The target is a DUF4177 domain-containing protein from Lewinellaceae, possibly a single domain of it.

Target sequence: MNLKKYEYKIVEATRKGKWQSEIDVDANEDILIGLGLEGWELIQVSPHVQNNGLTAYLYYLKRELPPEDLV

Starting nanobody, numbered sequentially along the chain: QVQLVESGGGSVQAGGSLRLSCAASGRTSSINYMAWFRQAPGKERENVAVIKLSRDKTYYAESVKGRFTISRDNAKNTVYLQMNSLKPEDTAVYYCAAIVRKLGFTITASSADYWGQGTQVTVSS

Predicted structure:
């Protein structure tokens, strides 16, 4: 029986600077378009308040693994 | 409102090159992205290359990076796909797509508002 298999990835949204919560919109678009070209599907975007008080945004993605050849 | 016509497909030996063209007509000023997709027999249509027209920013699938180049000619409303170092695995019907409004965060086949008819590319070993 061949079950569909998935892999998952979490990517932090790119901020305009190391010490800023503000999102770099163009850089994040570039990242997401690139991930989509590799078959990644965005499942969820979630905020995460870091220990230093800054908010990071996380992209949760999944991708179906390539089918294995049958023998 | 928008018509896309691909051309430039054909047969070539592995290692060869082809240049695909996609001529857009109609209300082309509303288009924000142009993309090339391909579909091999028995497989789902996959995105190969994207150009964001407002920034001339290009994006490529890893399988074609360094070998394919998407470009455009604004004066002629034409987008190109230069395909170099072709491999048998590149054999597919290639489709041009236009995206007026990106509805998600990624670009998939569902993102396309307009499609061309497709052009066959065959790479023999």
């Amino acid at each position: 029986m061949n079950l569909k298999k998935y892999e998952y990835k979490i990517v932090e949204a790119t901020r305009k600077g190391k010490w800023q919560s503000e999102i770099d919109v163009d850089a994040n678009e570039d990242i997401l378009i690139g991930l989509g070209l590799e078959g990644w599907e965005l499942i969820q975007v979630s905020p995460h308040v870091q220990n230093n008080g800054l908010t990071a945004y996380l992209y949760y993605l999944k991708r179906e693994l390539p089918p294995e050849d049958l023998v | 409102q928008v018509q896309l016509v691909e051309s430039g497909g054909g047969s070539v030996q592995a290692g060869g090159s082809l240049r695909l063209s996609c001529a857009a007509s109609g209300r082309t000023s509303s288009i924000n992205y142009m993309a090339w997709f391909r579909q091999a027999p028995g497989k789902e249509r996959e995105n190969v290359a994207v150009i964001k027209l407002s920034r001339d920013k290009t994006y490529y699938a890893e399988s074609v990076k360094g070998r394919f180049t998407i470009s455009r000619d604004n004066a002629k409303n034409t987008v190109y796909l230069q395909m170099n170092s072709l491999k048998p695995e590149d054999t597919a019907v290639y489709y041009c797509a236009a995206i007026v409004r990106k509805l998600g965060f990624t670009i998939t086949a569902s993102s396309a508002d307009y499609w061309g008819q497709g052009t066959q590319v065959t790479v023999s070993s």

All structures and binding outcomes here are computed predictions, and none has been measured in an experiment.

The first mutant, Y33N+V50I, is predicted to impair binding relative to the starting design, our initial template. The binder's Y33, in CDR1, hydrogen-bonds to E29 on a target helix, while V50, in CDR2, only grazes target L37. Asparagine may be too short to reach E29, and isoleucine adds bulk. The mutant cannot be placed reliably on the target, and we cannot say which change is responsible.

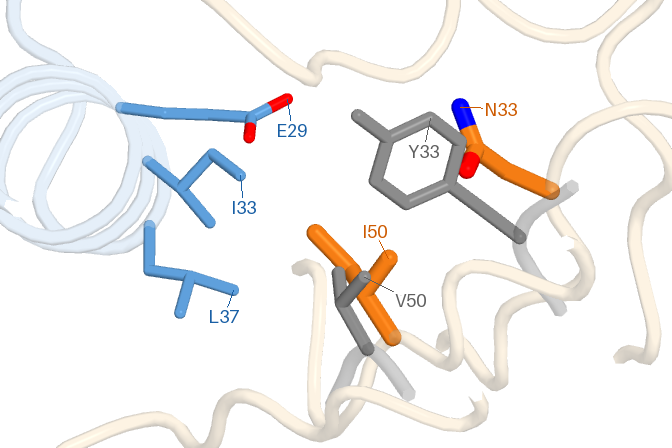
Y33N+V50I near target E29, I33 and L37, with old side chains in gray, new ones in orange and target residues in blue. In every panel, a dashed line is a polar contact in that particular model; some don't hold up in repeat predictions, and the text doesn't count them.

Y59T+I107L ranks worse than the template. The binder's Y59, in CDR2, hydrogen-bonds to target D30 and lies against D30 and I33, and I107, in CDR3, also rests on target I33. Threonine keeps a hydroxyl but lacks the ring's reach, while leucine branches differently from isoleucine. Either could loosen the fit around I33, though the mutant's position is too uncertain to tell.

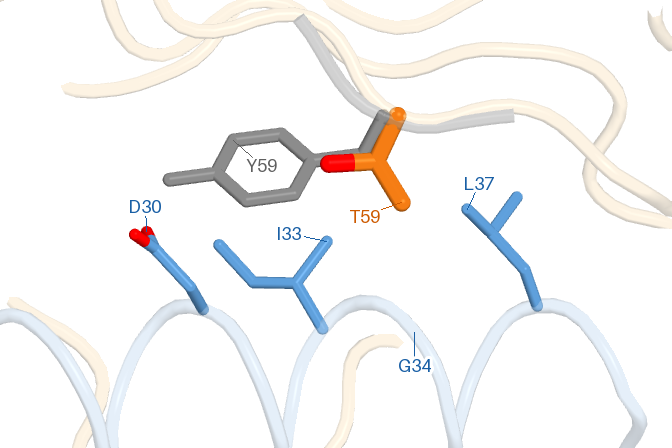
Y59T with target D30, I33, G34 and L37.

With Y59F+I107H, predicted affinity decreases, and again no dependable complex emerges. Phenylalanine keeps the ring but cannot hydrogen-bond to target D30. Histidine brings a polar ring to the hydrophobic contact with target I33. Both are plausible costs, so this pair does not establish the value of the hydroxyl alone.

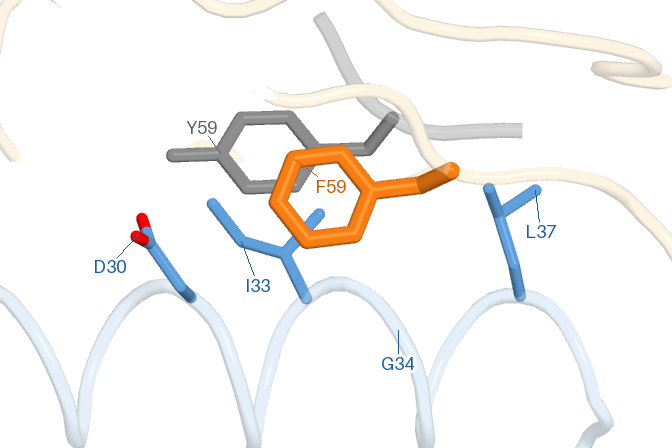
Y59F beside target D30, I33, G34 and L37.

Y33E+Y59T scores below the template. It removes the tyrosines that hydrogen-bond to target E29 and D30, and the glutamate would bring negative charge toward an already acidic surface. Repulsion is a reasonable guess, but the binding geometry is unresolved.

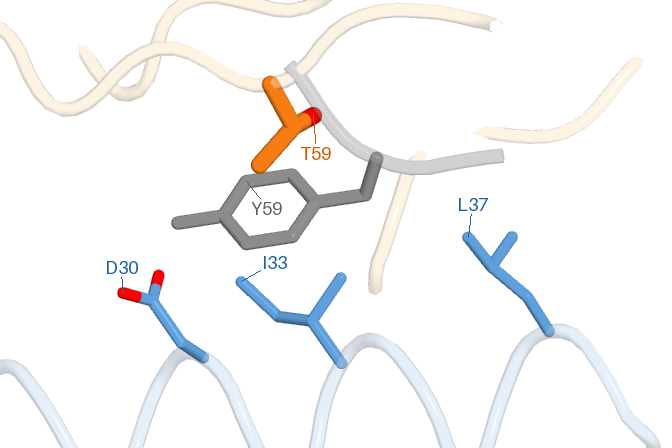
Y59T shown against target D30, I33 and L37.

R55L+F105D is predicted to impair binding. In the template, R55 of CDR2 forms salt bridges with target E29 and D30 and leans on D26, while F105 of CDR3 sits against target L32 and L42. Leucine cannot form those bridges, and aspartate is a poor partner for leucines. Both changes look chemically mismatched, and the mutant has no well-defined placement.

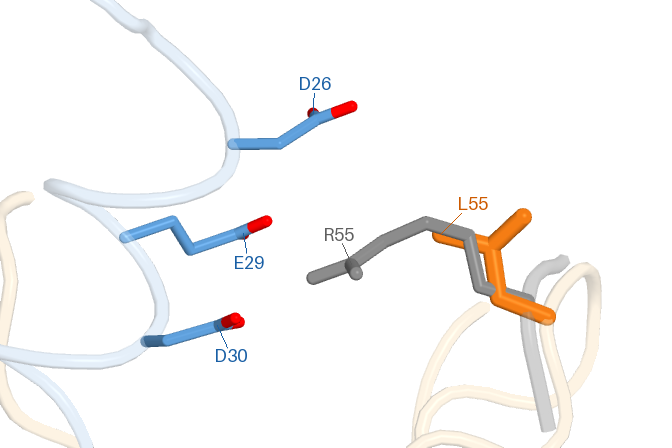
R55L, overlaid on the earlier design's pose, with target D26, E29 and D30.

F105I is predicted to improve binding and becomes the template. Isoleucine touches target L32 and L42 more lightly than phenylalanine did, so local packing does not explain the gain. Contacts shift elsewhere: the binder's R55 trades its salt bridge with target D30 for one with D26, and K57 of CDR2 takes up D30. Framework E62 loses a backbone hydrogen bond to target E38, and framework E44 approaches the like-charged target E64. Perhaps the smaller side chain lets the whole nanobody settle differently.

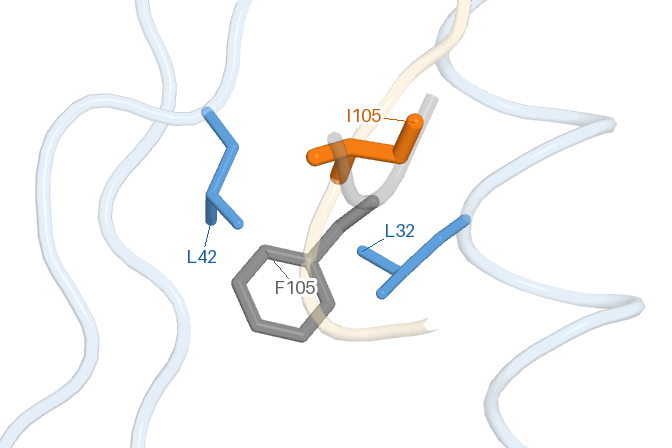
F105I next to target L32 and L42.

L103R ranks about level with the template and is not kept. This CDR3 leucine rests against target V25, which arginine only brushes. Since neither the weaker contact nor the added charge matters much, the position is probably peripheral.

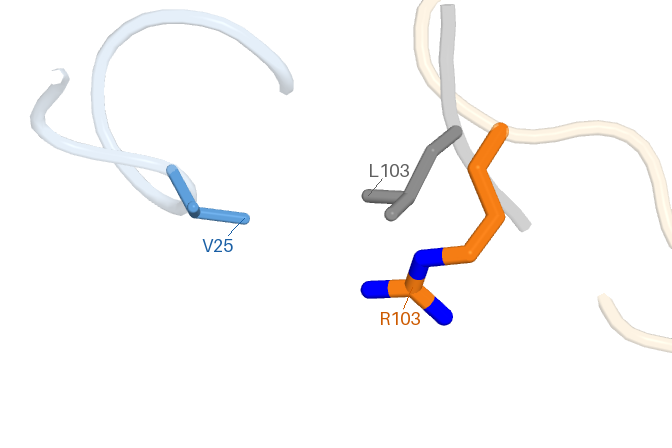
L103R beside target V25.

Y59K scores far below the template, with no trustworthy arrangement of the two chains. Lysine might seem a natural partner for target D30, but its flexible chain lacks the flat surface that tyrosine lays against D30 and I33. This single change suggests that opposite charge cannot stand in for shape here.

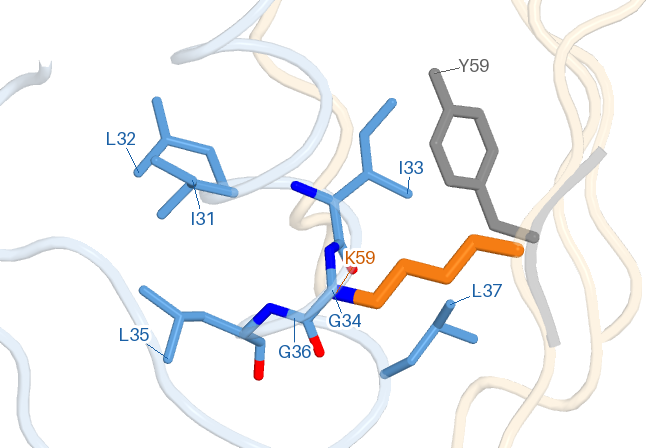
Y59K, overlaid on the earlier design's pose, with the target stretch from I31 to L37.

With G104L, predicted affinity increases, and the change is carried forward. Glycine at this CDR3 position makes only glancing contact with target L32 and L42, whereas leucine nestles against N28, E29 and L32. It probably fills vacant space along the helix, where even polar residues offer carbon atoms to pack against. The binder's T106 also gains contact with target L42, and E62 recovers its backbone hydrogen bond to target E38.

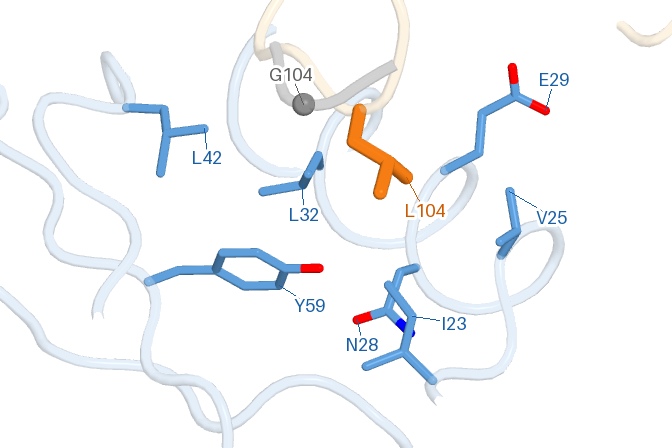
G104L among target I23, V25, N28, E29, L32, L42 and Y59.

R55N+K57M ranks far worse than the template. These CDR2 residues form salt bridges with the target, R55 with D26 and K57 with D30. Both replacements are neutral, and the mutant cannot be positioned with any certainty. The acidic end of the helix seems to need positive partners, although we cannot apportion the loss between the two.

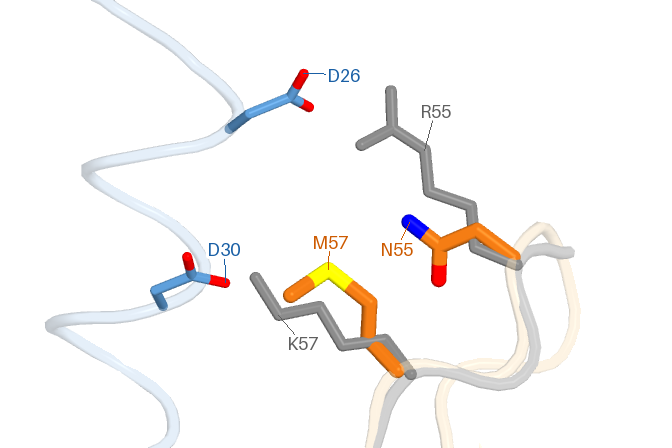
R55N+K57M, overlaid on the earlier design's pose, with target D26 and D30.

K57N+I105F is predicted to impair binding severely, and yields no reliable complex. Asparagine gives up the charge that pairs with target D30. Phenylalanine undoes the earlier change at binder position 105, where isoleucine now just skims target L32 and I33, and it must now fit beside the new L104. Lost charge, crowding or both could be responsible.

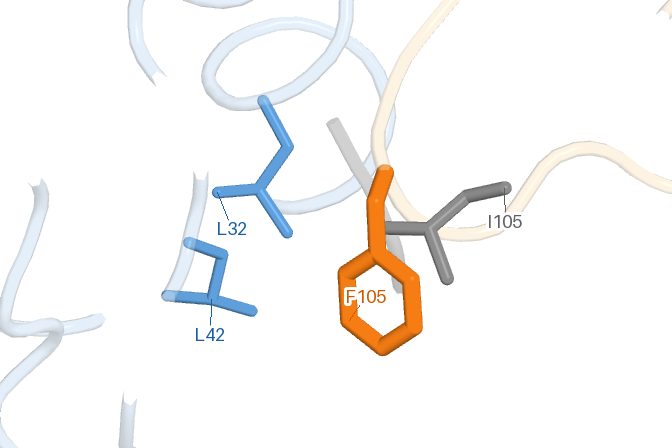
I105F with target L32 and L42.

R101S+T108V scores above the template and replaces it. In CDR3, neither arginine nor serine at 101 keeps steady contact with the target. T108 only grazes target G36, W40 and E41, while valine sits firmly against G36 and E41. Swapping a hydroxyl for a methyl may suit the surface that glycine leaves open, but an indirect contribution from S101 cannot be excluded.

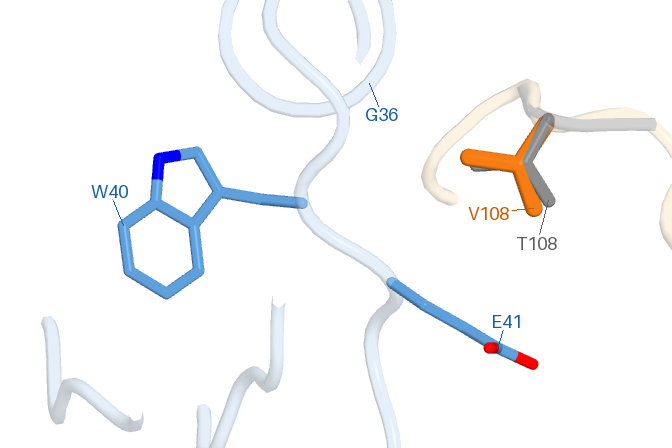
T108V near target G36, W40 and E41.

V100L+A112V ranks better and becomes the template. Neither CDR3 position contacts the target consistently, before or after, and the binder's L104 even loses its packing against target L32. The contacts do not account for this result. Larger hydrophobic side chains might support the loop from within, but that is conjecture.

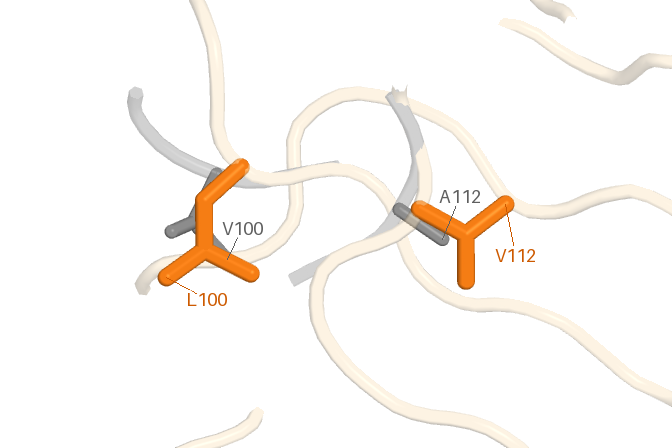
V100L+A112V, with no target residue near enough to be drawn.

For T106I, predicted affinity decreases sharply. This CDR3 threonine fits against target L32, G36, W40 and L42, and hydrogen-bonds to the backbone of W40 and L42, where a loop leads into a strand. Isoleucine is larger and has no hydroxyl, and the mutant finds no convincing placement. The site looks hydrophobic, yet it apparently needs a small polar side chain to satisfy the target's backbone.

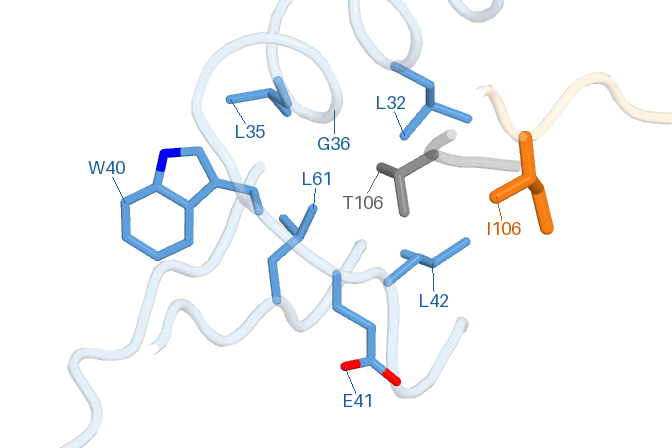
T106I surrounded by target L32, L35, G36, W40, E41, L42 and L61.

R55N+L104K scores far below the template. The binder's R55 bridges to target D26 and E29, and L104 lies against N28 and E29, but neither replacement holds a steady contact. Even with E29 nearby, lysine forms no salt bridge. The binder's I105 gains packing with target L32, but Y33 loses packing with target E29 and T106 loses its hold on target W40. The disturbance thus spreads beyond the changed positions.

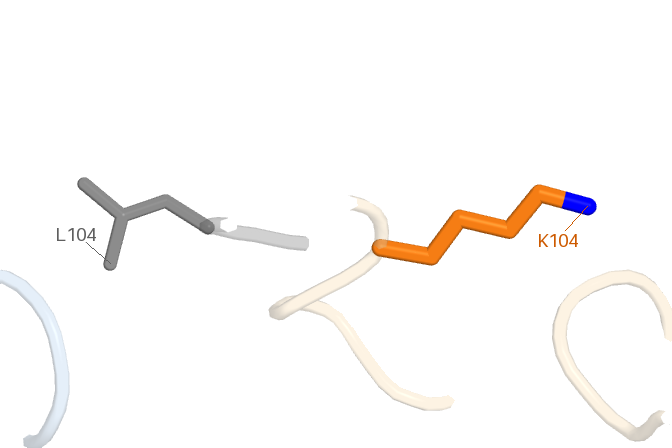
L104K, with the old binder overlaid on the new pose and no target residue near enough to be drawn.

L104H+S110Y is predicted to impair binding greatly. Histidine puts a rigid polar ring where leucine fits against target N28 and E29. Tyrosine replaces a small CDR3 serine that hydrogen-bonds to target E41, and may be too long to preserve that bond. With the mutant's placement uncertain, either change could be at fault.

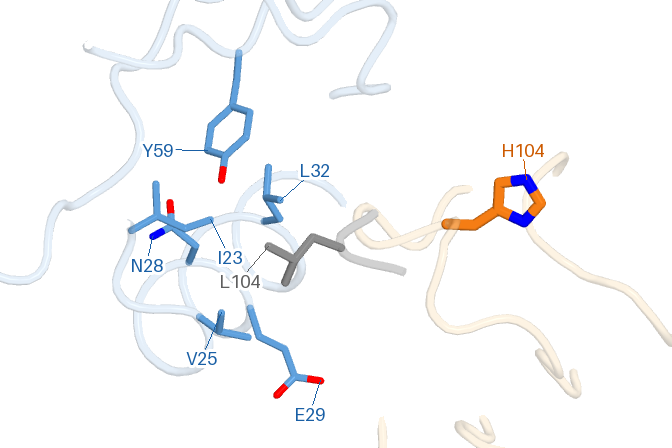
L104H, overlaid on the earlier design's pose, with target I23, V25, N28, E29, L32 and Y59.

Y59V ranks far worse than the template. Valine still touches target I33 and gains L37, but it loses tyrosine's hydrogen bond and packing with D30. The binder's R55 and K57 make more contact with the acidic end of the helix, while framework A61 and E62 let go of target L37 and E38. Hydrophobic contact alone seems insufficient. Taken with the other substitutions here, this suggests that the position needs both the ring and its hydroxyl.

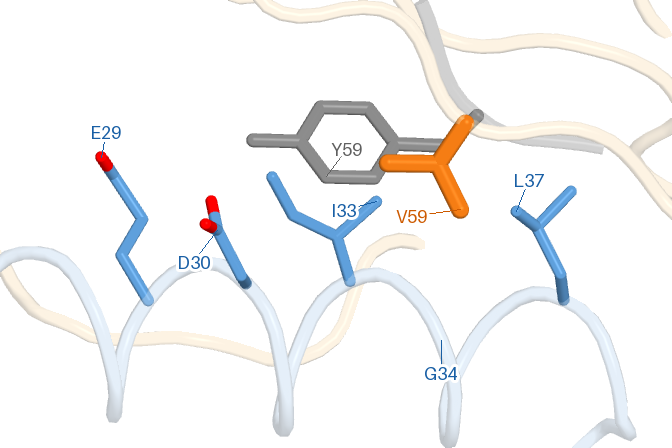
Y59V with target E29, D30, I33, G34 and L37.

The best design overall carries V100L+R101S+G104L+F105I+T108V+A112V, all in CDR3. It ranks far better than the starting nanobody, and its interface is predicted with confidence.

Final sequence: QVQLVESGGGSVQAGGSLRLSCAASGRTSSINYMAWFRQAPGKERENVAVIKLSRDKTYYAESVKGRFTISRDNAKNTVYLQMNSLKPEDTAVYYCAAILSKLLITIVASSVDYWGQGTQVTVSS

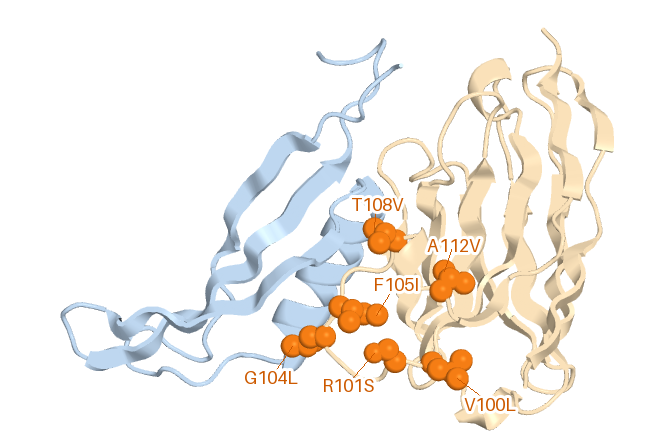
The final complex, with the target in pale blue, the binder in pale orange and side chains that differ from the start as orange spheres.

The predictions favor a binder that follows the target's helix from D26 to E38 and reaches the adjoining strand. The acidic D26, E29 and D30 call for positive charges, supplied by the binder's K52, R55 and K57, and hydrogen bonds from its Y33 and Y59. Support is strongest for Y59, where single changes were tested, while the evidence for Y33, R55 and K57 comes from paired changes and K52 was never varied. Target I33 and L37 take nonpolar contacts from the binder's V50, Y59, A61 and I107.

In CDR3, the predictions favor leucine at 104 against target N28 and E29, isoleucine over phenylalanine at 105, and a small hydroxyl-bearing threonine at 106 for the target backbone at W40 and L42. Valine at 108 and serine at 110 suit the surface around target G36 and E41, though neither was tested alone. They argue against neutralizing the CDR2 charges, bringing acidic residues toward the helix, and giving up the hydrogen bonds of binder Y59 or T106 for purely hydrophobic side chains.